Designing a minibinder against a bacterial STAS domain

The surface this binder covers is mostly helical, with a stretch of hydrophobic side chains bordered by charged ones. It belongs to a bacterial STAS domain-containing protein, and the 73-residue minibinder meets it mainly through helices 1 and 3. All structures and binding outcomes here come from computed predictions, not measurements.

Target sequence: MHTKDAFSIKVETKGEVTIVHIKGSLIEEAGIALSTEVTKKIDEGCRRFIFDFGHSLTISSPTVATILDLAERIVDGKGGKLIVSSLTDLNMKVFEMVGIFLYAEACPTVQEAEVQVML

Starting binder: MTIRELFDQMFEALEDFREDLPPERYDEVVRLFKRIFGEFLPPEDDPDAEVTPSTLRRMRKHVIKILDELLAQ

The two are predicted to dock like this:
């Protein structure tokens, strides 16, 4: 049983871009929910993704592993593009160390990511 | 990129954690990283070989183990 309201995953579609707003404490269940939502969008044909971490707090290692798997699937598996936006300094270091940026790019804000993801 | 270049980049990223961890924990994580690097590259492996998707998948579980140690508190 997950802690209610520990996190939320909200998906927004803007043209060809799927923006995933990730909020709260990103326990393992958050990674599962994220994978479910993103997989659904991949299956629907979406190929341009922004993961917005602007309201996220802590990120568990299982959730980081899930994000890495999703990045590989979007970019390498489907030829798409993934930008992660609004990372804290700590989470930037975590993502760098685990190799997410072999697949994804980072932007400071969602607004910048919306431009970059189309390029 | 080569396997050596990838490990160098990962180690540089790990070094950025020095300011975020107590010295003993940083040293433990560094020792873990170096042990994994040695185990991942047995004597027959060529660190100058190109990284492939297979290489990355093999590395993933080890990298997450390092992350577990980094975040263990």
């Amino acid at each position: 049983m997950h802690t209610k309201d520990a996190f939320s995953i909200k998906v927004e579609t803007k043209g060809e871009v799927t923006i995933v707003h990730i909020k709260g404490s990103l326990i393992e269940e958050a990674g599962i929910a994220l994978s479910t939502e993103v997989t659904k969008k991949i299956d629907e044909g979406c190929r341009r993704f922004i993961f917005d971490f602007g309201h996220s707090l802590t990120i568990s290692s299982p959730t980081v592993a899930t994000i890495l798997d999703l990045a590989e699937r979007i970019v390498d598996g489907k030829g798409g593009k993934l930008i992660v936006s609004s990372l804290t300094d700590l989470n930037m270091k975590v993502f760098e160390m685990v190799g997410i940026f072999l697949y994804a790019e980072a932007c400071p804000t969602v607004q910048e990511a919306e431009v970059q993801v189309m390029l | 990129m080569t396997i050596r270049e990838l490990f160098d980049q990962m180690f540089e990223a790990l070094e950025d954690f020095r300011e975020d961890l107590p010295p003993e924990r940083y040293d433990e994580v560094v020792r873990l990283f170096k042990r994994i690097f040695g185990e991942f590259l047995p004597p027959e492996d060529d660190p100058d070989a190109e990284v492939t998707p297979s290489t990355l998948r093999r590395m993933r579980k080890h990298v997450i183990k390092i992350l577990d140690e980094l975040l263990a508190q």

Every edit is made to the binder. Each step is compared with the running best, which at first is the starting design.

1. Problem: M10 in helix 1 grazes target M97, and D68 in helix 3 hydrogen-bonds to target S61. Would the M10Q, D68E variant be preferred over the running best? Solution: No, neither is predicted to bind better, so the starting design stays. Q10 hydrogen-bonds to the backbone of target M97 and binder E19 gains a salt bridge with target K93, but the longer E68 only brushes S61. Gains and losses may cancel.

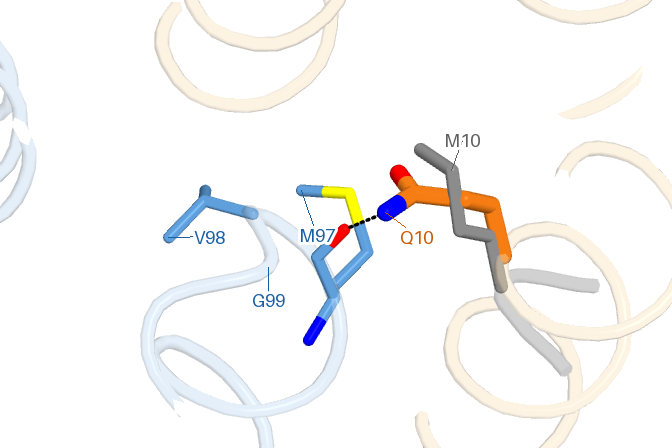
M10Q beside target M97, V98 and G99, with the old side chain gray, the new one orange and target residues blue. Dashes in these pictures mark polar contacts in a single prediction; some don't hold up in repeat predictions, and the text doesn't count them.

2. Problem: M10 grazes target M97, while in helix 3, L67 lies against target S61, V64, V94, M97 and V98, and L71 against S61. Is the binder improved by M10F, L67A and L71R? Solution: It appears not; predicted binding is far worse, and the edits are dropped. No reliable complex emerges. Alanine probably leaves a hole where leucine filled the hydrophobic patch, though the other edits may contribute.

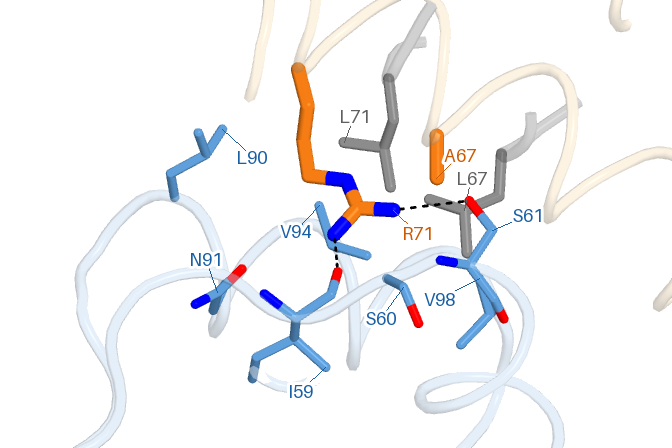
L71R and L67A near target I59, S61, V94 and V98.

3. Problem: In helix 1, L6 rests on target L102, and D16 meets target K93 through packing and a backbone hydrogen bond while sitting near the like-charged target E96. D68 bonds to target S61. How do L6I, D16E and D68T alter recognition? Solution: Predicted recognition worsens sharply, so none is kept. The binder's placement becomes uncertain, leaving no contacts to read. Isoleucine and threonine branch next to the backbone, which may strain the helices, and glutamate retains the charge near E96.

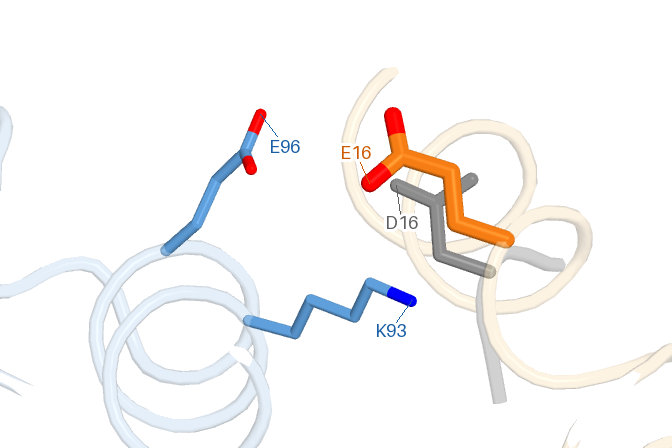
D16E with target K93 and E96.

4. Problem: In helix 1, M10 skims target M97, E12 has no lasting contact, and D16 lies between target K93 and E96. Do M10Q, E12R and D16A reduce the binder's hold? Solution: No, the predicted hold becomes firmer, and this is the new running best. A16 keeps the packing and backbone bond to K93 without putting an acid beside E96. Q10 lightly touches target M97, V98 and G99, while R12 finds no partner. Relief of repulsion is a plausible cause, although D16A is not tested alone.

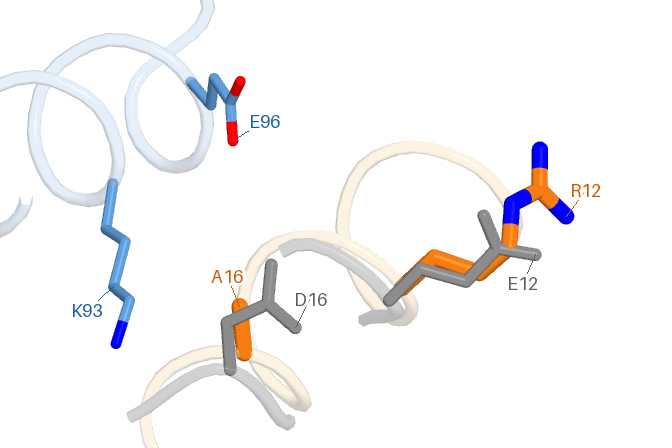
D16A and E12R near target K93 and E96.

5. Problem: L14 in helix 1 brushes target M97, A16 sits against target K93, and I64 in helix 3 against target A65. Would swapping in L14F, A16V and I64L improve our hit? Solution: No, a large predicted setback, and the running best stands. The model cannot place this binder with confidence. Added bulk at 14 and 16 might disturb how helix 1 sits, but no single edit can be blamed.

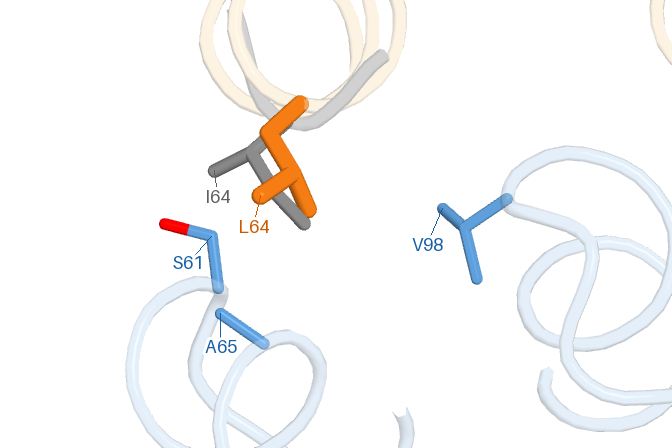
I64L beside target S61, A65 and V98.

6. Problem: A13 in helix 1 nestles against target E96 and M97, A16 against target K93, and L67 against the hydrophobic patch. How does binding shift, if at all, with A13N, A16I and L67V? Solution: Predicted binding shifts downward, so the edits are discarded. N13 loses E96, I16 loses the backbone bond, and V67 no longer reaches target V64 or M97. Binder D68 now packs against target S61, but the salt bridge from binder R57 to target E72 disappears. Valine seems too short, and the replacements for alanine may be too bulky.

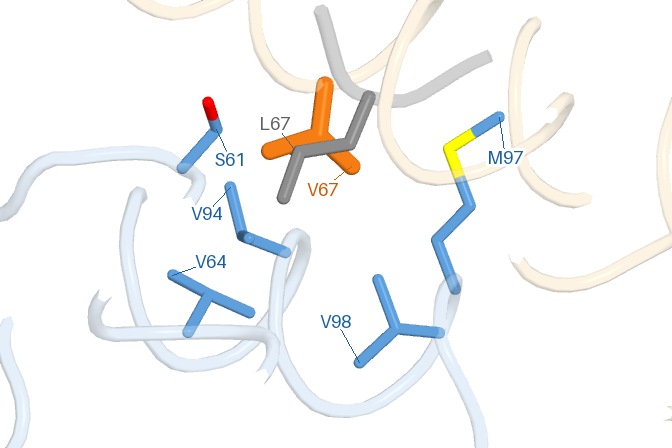
L67V among target S61, V64, V94, M97 and V98.

7. Problem: L67 spans the patch from target S61 to V98, and D68 hydrogen-bonds to S61. Would the L67I, D68E variant be preferred? Solution: No, predicted binding is about equal, and the running best is retained. I67 keeps target V94, M97 and V98 but gives up S61 and V64, while E68 touches S61 without the bond. Binder L14 and F33 gain packing on M97, and binder R60 loses its salt bridge to target D69. Isoleucine matches leucine in size, which may explain the tolerance.

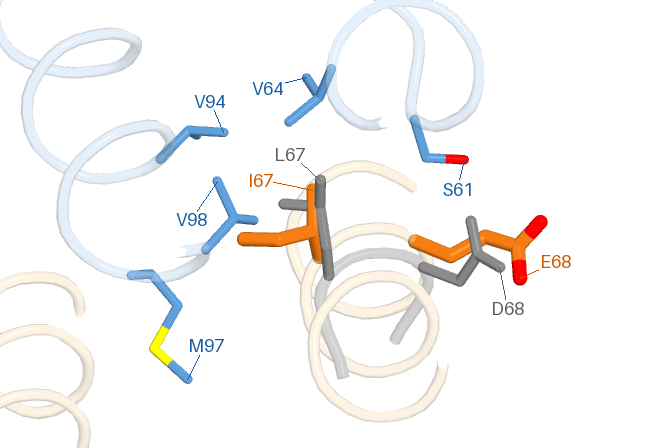
L67I and D68E with target S61, V64, V94, M97 and V98.

8. Problem: Q9 and E19 in helix 1 have no stable partners, while R57 in helix 3 forms a salt bridge with target E72. Is the binder improved by Q9K, E19I and R57E? Solution: It appears not; predicted binding worsens, and the edits are set aside. K9 and I19 only graze target L102 and K93, respectively. E57 loses contact, and binder R60 lets go of target D69. An acid facing this acidic edge is likely repelled.

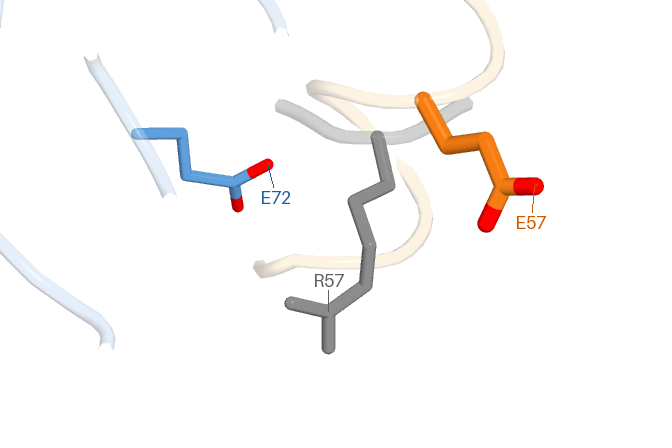
R57E and target E72.

9. Problem: E19 has no regular contact, R57 pairs with target E72, and I64 rests on target A65. How do E19K, R57M and I64F alter recognition? Solution: Predicted recognition is essentially unchanged, so nothing carries forward. K19 and M57 find no partners, but F64 spreads over target V64, A65, L68 and V98. Among other shifts, binder R60 loses target D69 and binder L67 loses V98. The ring's broader packing may offset the lost salt bridges.

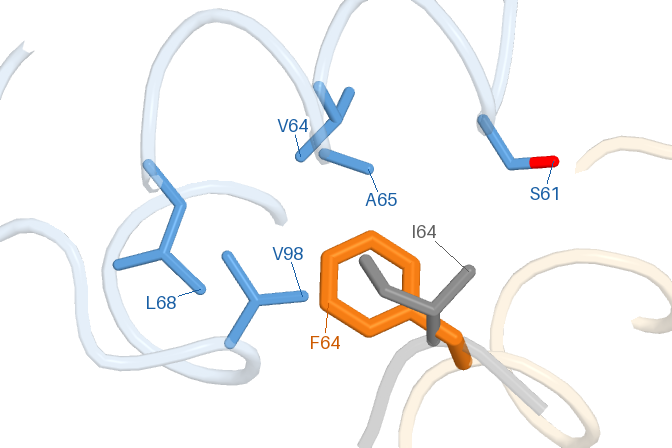
I64F against target S61, V64, A65, L68 and V98.

10. Problem: In helix 3, V63 contacts target M97 and V98, and I66 contacts M97. Do V63I and I66V loosen the hold? Solution: No, the modelled hold becomes firmer, and both edits join the running best. I63 lies against V98, V66 against M97, and binder L14 now packs on M97 too. The contacts do not clearly explain the gain, though moving a methyl group's worth of bulk may refine the fit.

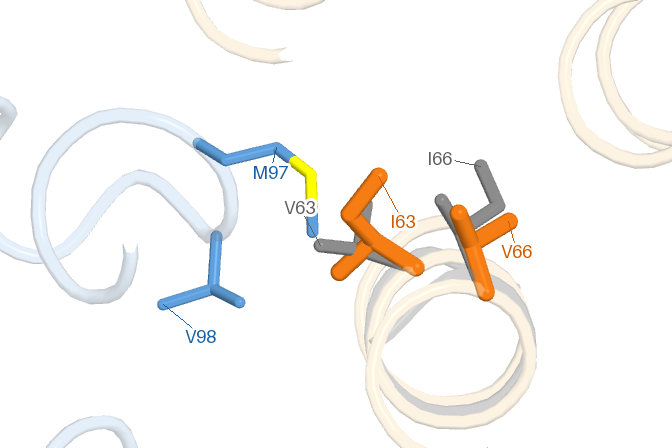
V63I and I66V beside target M97 and V98.

11. Problem: F7 and Q9 in helix 1 and L41 in a loop all lack steady target contacts. Would swapping in F7L, Q9R and L41Y improve our hit? Solution: Yes, a predicted improvement, and all three are carried forward. R9 forms a salt bridge with target E96, L7 and Y41 remain without partners, and binder V66 slips off target M97. The new charge pair is the likeliest reason, though the other edits could act through the binder's fold.

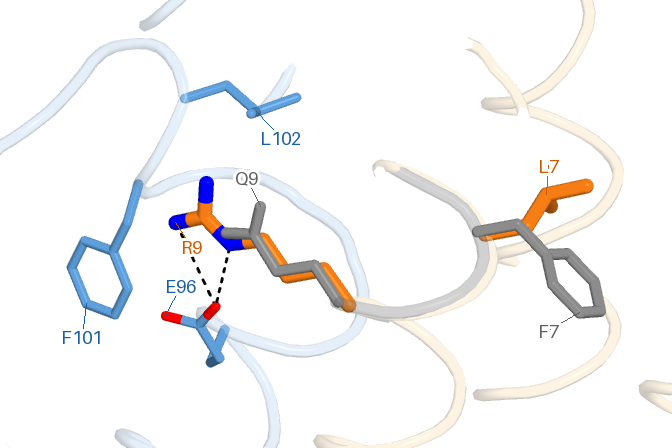
Q9R and F7L near target E96, F101 and L102.

12. Problem: F17 in helix 1 covers target L90, K93, V94 and M97, while L71 skims target I59 and S61. How does binding shift with F17V and L71M? Solution: Predicted binding shifts downward, and the running best stays. V17 reaches only K93, while M71 makes the same light contacts as leucine. Binder D20 picks up L90 and binder V66 regains M97, but these apparently cannot replace the ring's broad hydrophobic cover.

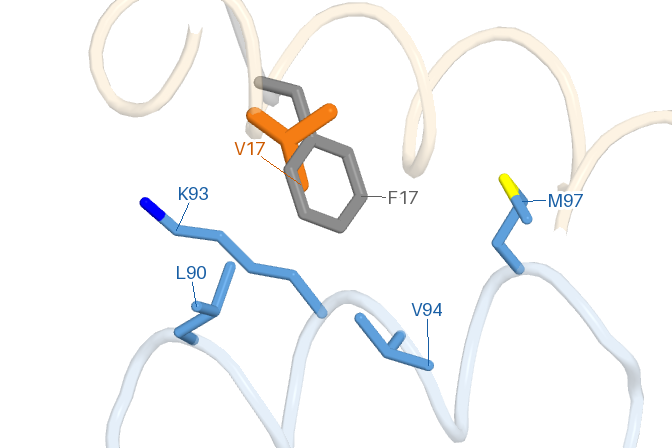
F17V with target L90, K93, V94 and M97.

13. Problem: A16 meets target K93, F17 covers target L90, K93, V94 and M97, and L67 fills the adjoining patch. Would the A16V, F17I, L67F variant be preferred? Solution: No, the running best is predicted to bind far better and is kept. The variant has no dependable bound arrangement. Reshaping both large hydrophobic contacts may be too disruptive, and A16V, also present in step 5, is another suspect.

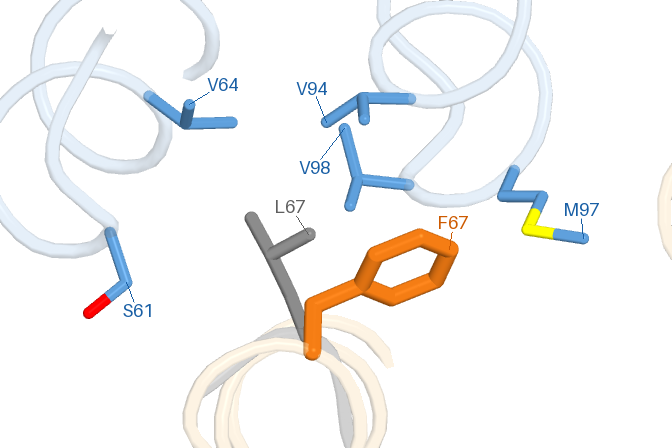
L67F among target S61, V64, V94, M97 and V98.

14. Problem: Neither F40 in helix 2 nor D45 in a loop makes lasting contact with the target. Is the binder improved by F40N and D45P? Solution: It appears not; predicted binding hardly changes, and neither edit is adopted. The new residues also make no steady contact, which probably explains why such large chemical changes matter so little.

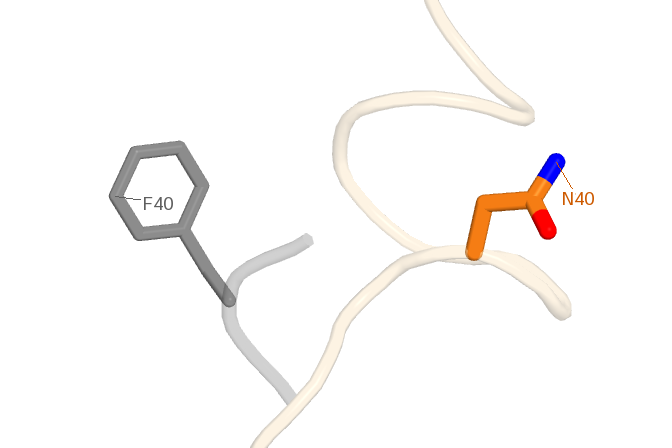
F40N, with the old binder laid onto the new pose and no target residue close enough to draw.

15. Problem: R9 pairs with target E96, and L67 contacts target S61, V64, V94, M97 and V98. How do R9F and L67Y alter recognition? Solution: Predicted recognition worsens, so both are dropped. F9 touches E96 but cannot form a salt bridge. Y67 hydrogen-bonds to the backbone of target I59 yet loses V98, while binder I64 and L71 gain nearby packing. These additions seem not to repay the losses.

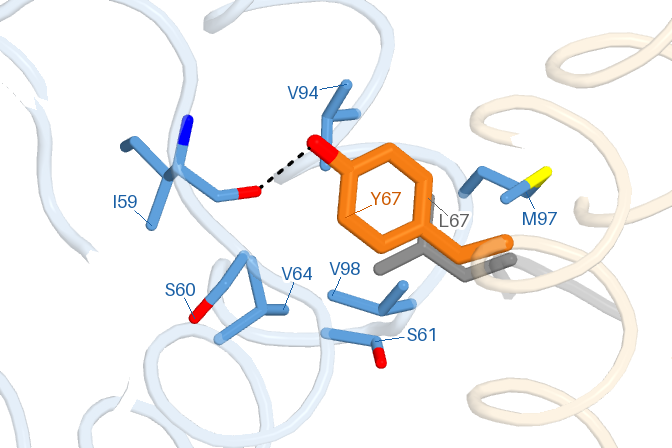
L67Y with target I59, S61, V64, V94, M97 and V98.

16. Problem: R9 pairs with target E96, L14 rests on target M97, and L56 in helix 3 brushes target L102 and Y103. Do R9F, L14Q and L56F reduce the hold? Solution: Yes, the predicted hold is greatly reduced, and the running best remains. No trustworthy pose is found. Beyond the missing charge pair, polar glutamine beside M97 or crowding at 56 may explain a steeper fall than in step 15.

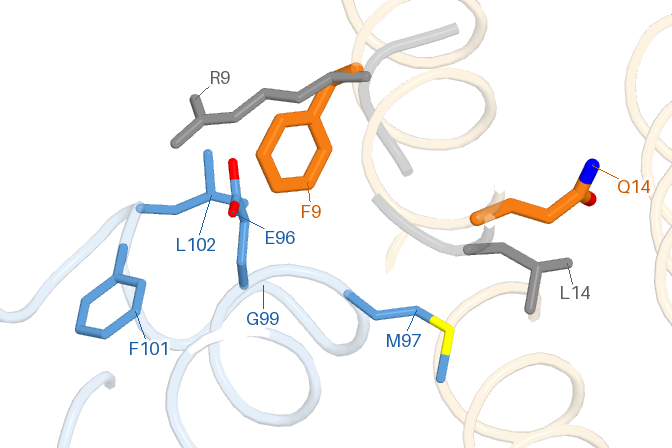
R9F and L14Q near target E96, M97, G99, F101 and L102.

The overall best is the design from step 11, carrying F7L, Q9R, M10Q, E12R, D16A, L41Y, V63I and I66V. It is predicted to bind far better than the start, with a confidently modelled interface.

Final binder: MTIRELLDRQFRALEAFREDLPPERYDEVVRLFKRIFGEFYPPEDDPDAEVTPSTLRRMRKHIIKVLDELLAQ

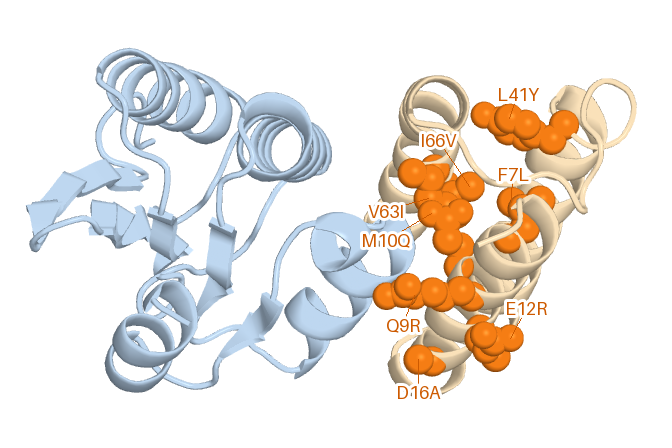
The final complex, with the target pale blue, the binder pale orange and side chains that differ from the start as orange spheres.

What does this target want? The predictions favor close hydrophobic cover of target V94, M97 and V98. Binder position 17 suits phenylalanine, and 67 suits leucine, with isoleucine tolerated. Binder L14, I63, I64 and L70 complete that cover, while L6 rests on target L102. Alanine is favored at binder positions 13 and 16, close against target K93, E96 and M97.

Around the rim, the predictions favor complementary charges: binder R9 with target E96, binder D20 with target K93, and binder R57 and R60 with target E72, R60 also reaching target D69. Binder Q10 and D68 add hydrogen bonds to the target's M97 backbone and S61, respectively. Mostly on the evidence of combined edits, they disfavor acids at binder 16 or 57, branched side chains at 16, anything smaller at 17 or 67, and aromatic rings at 67.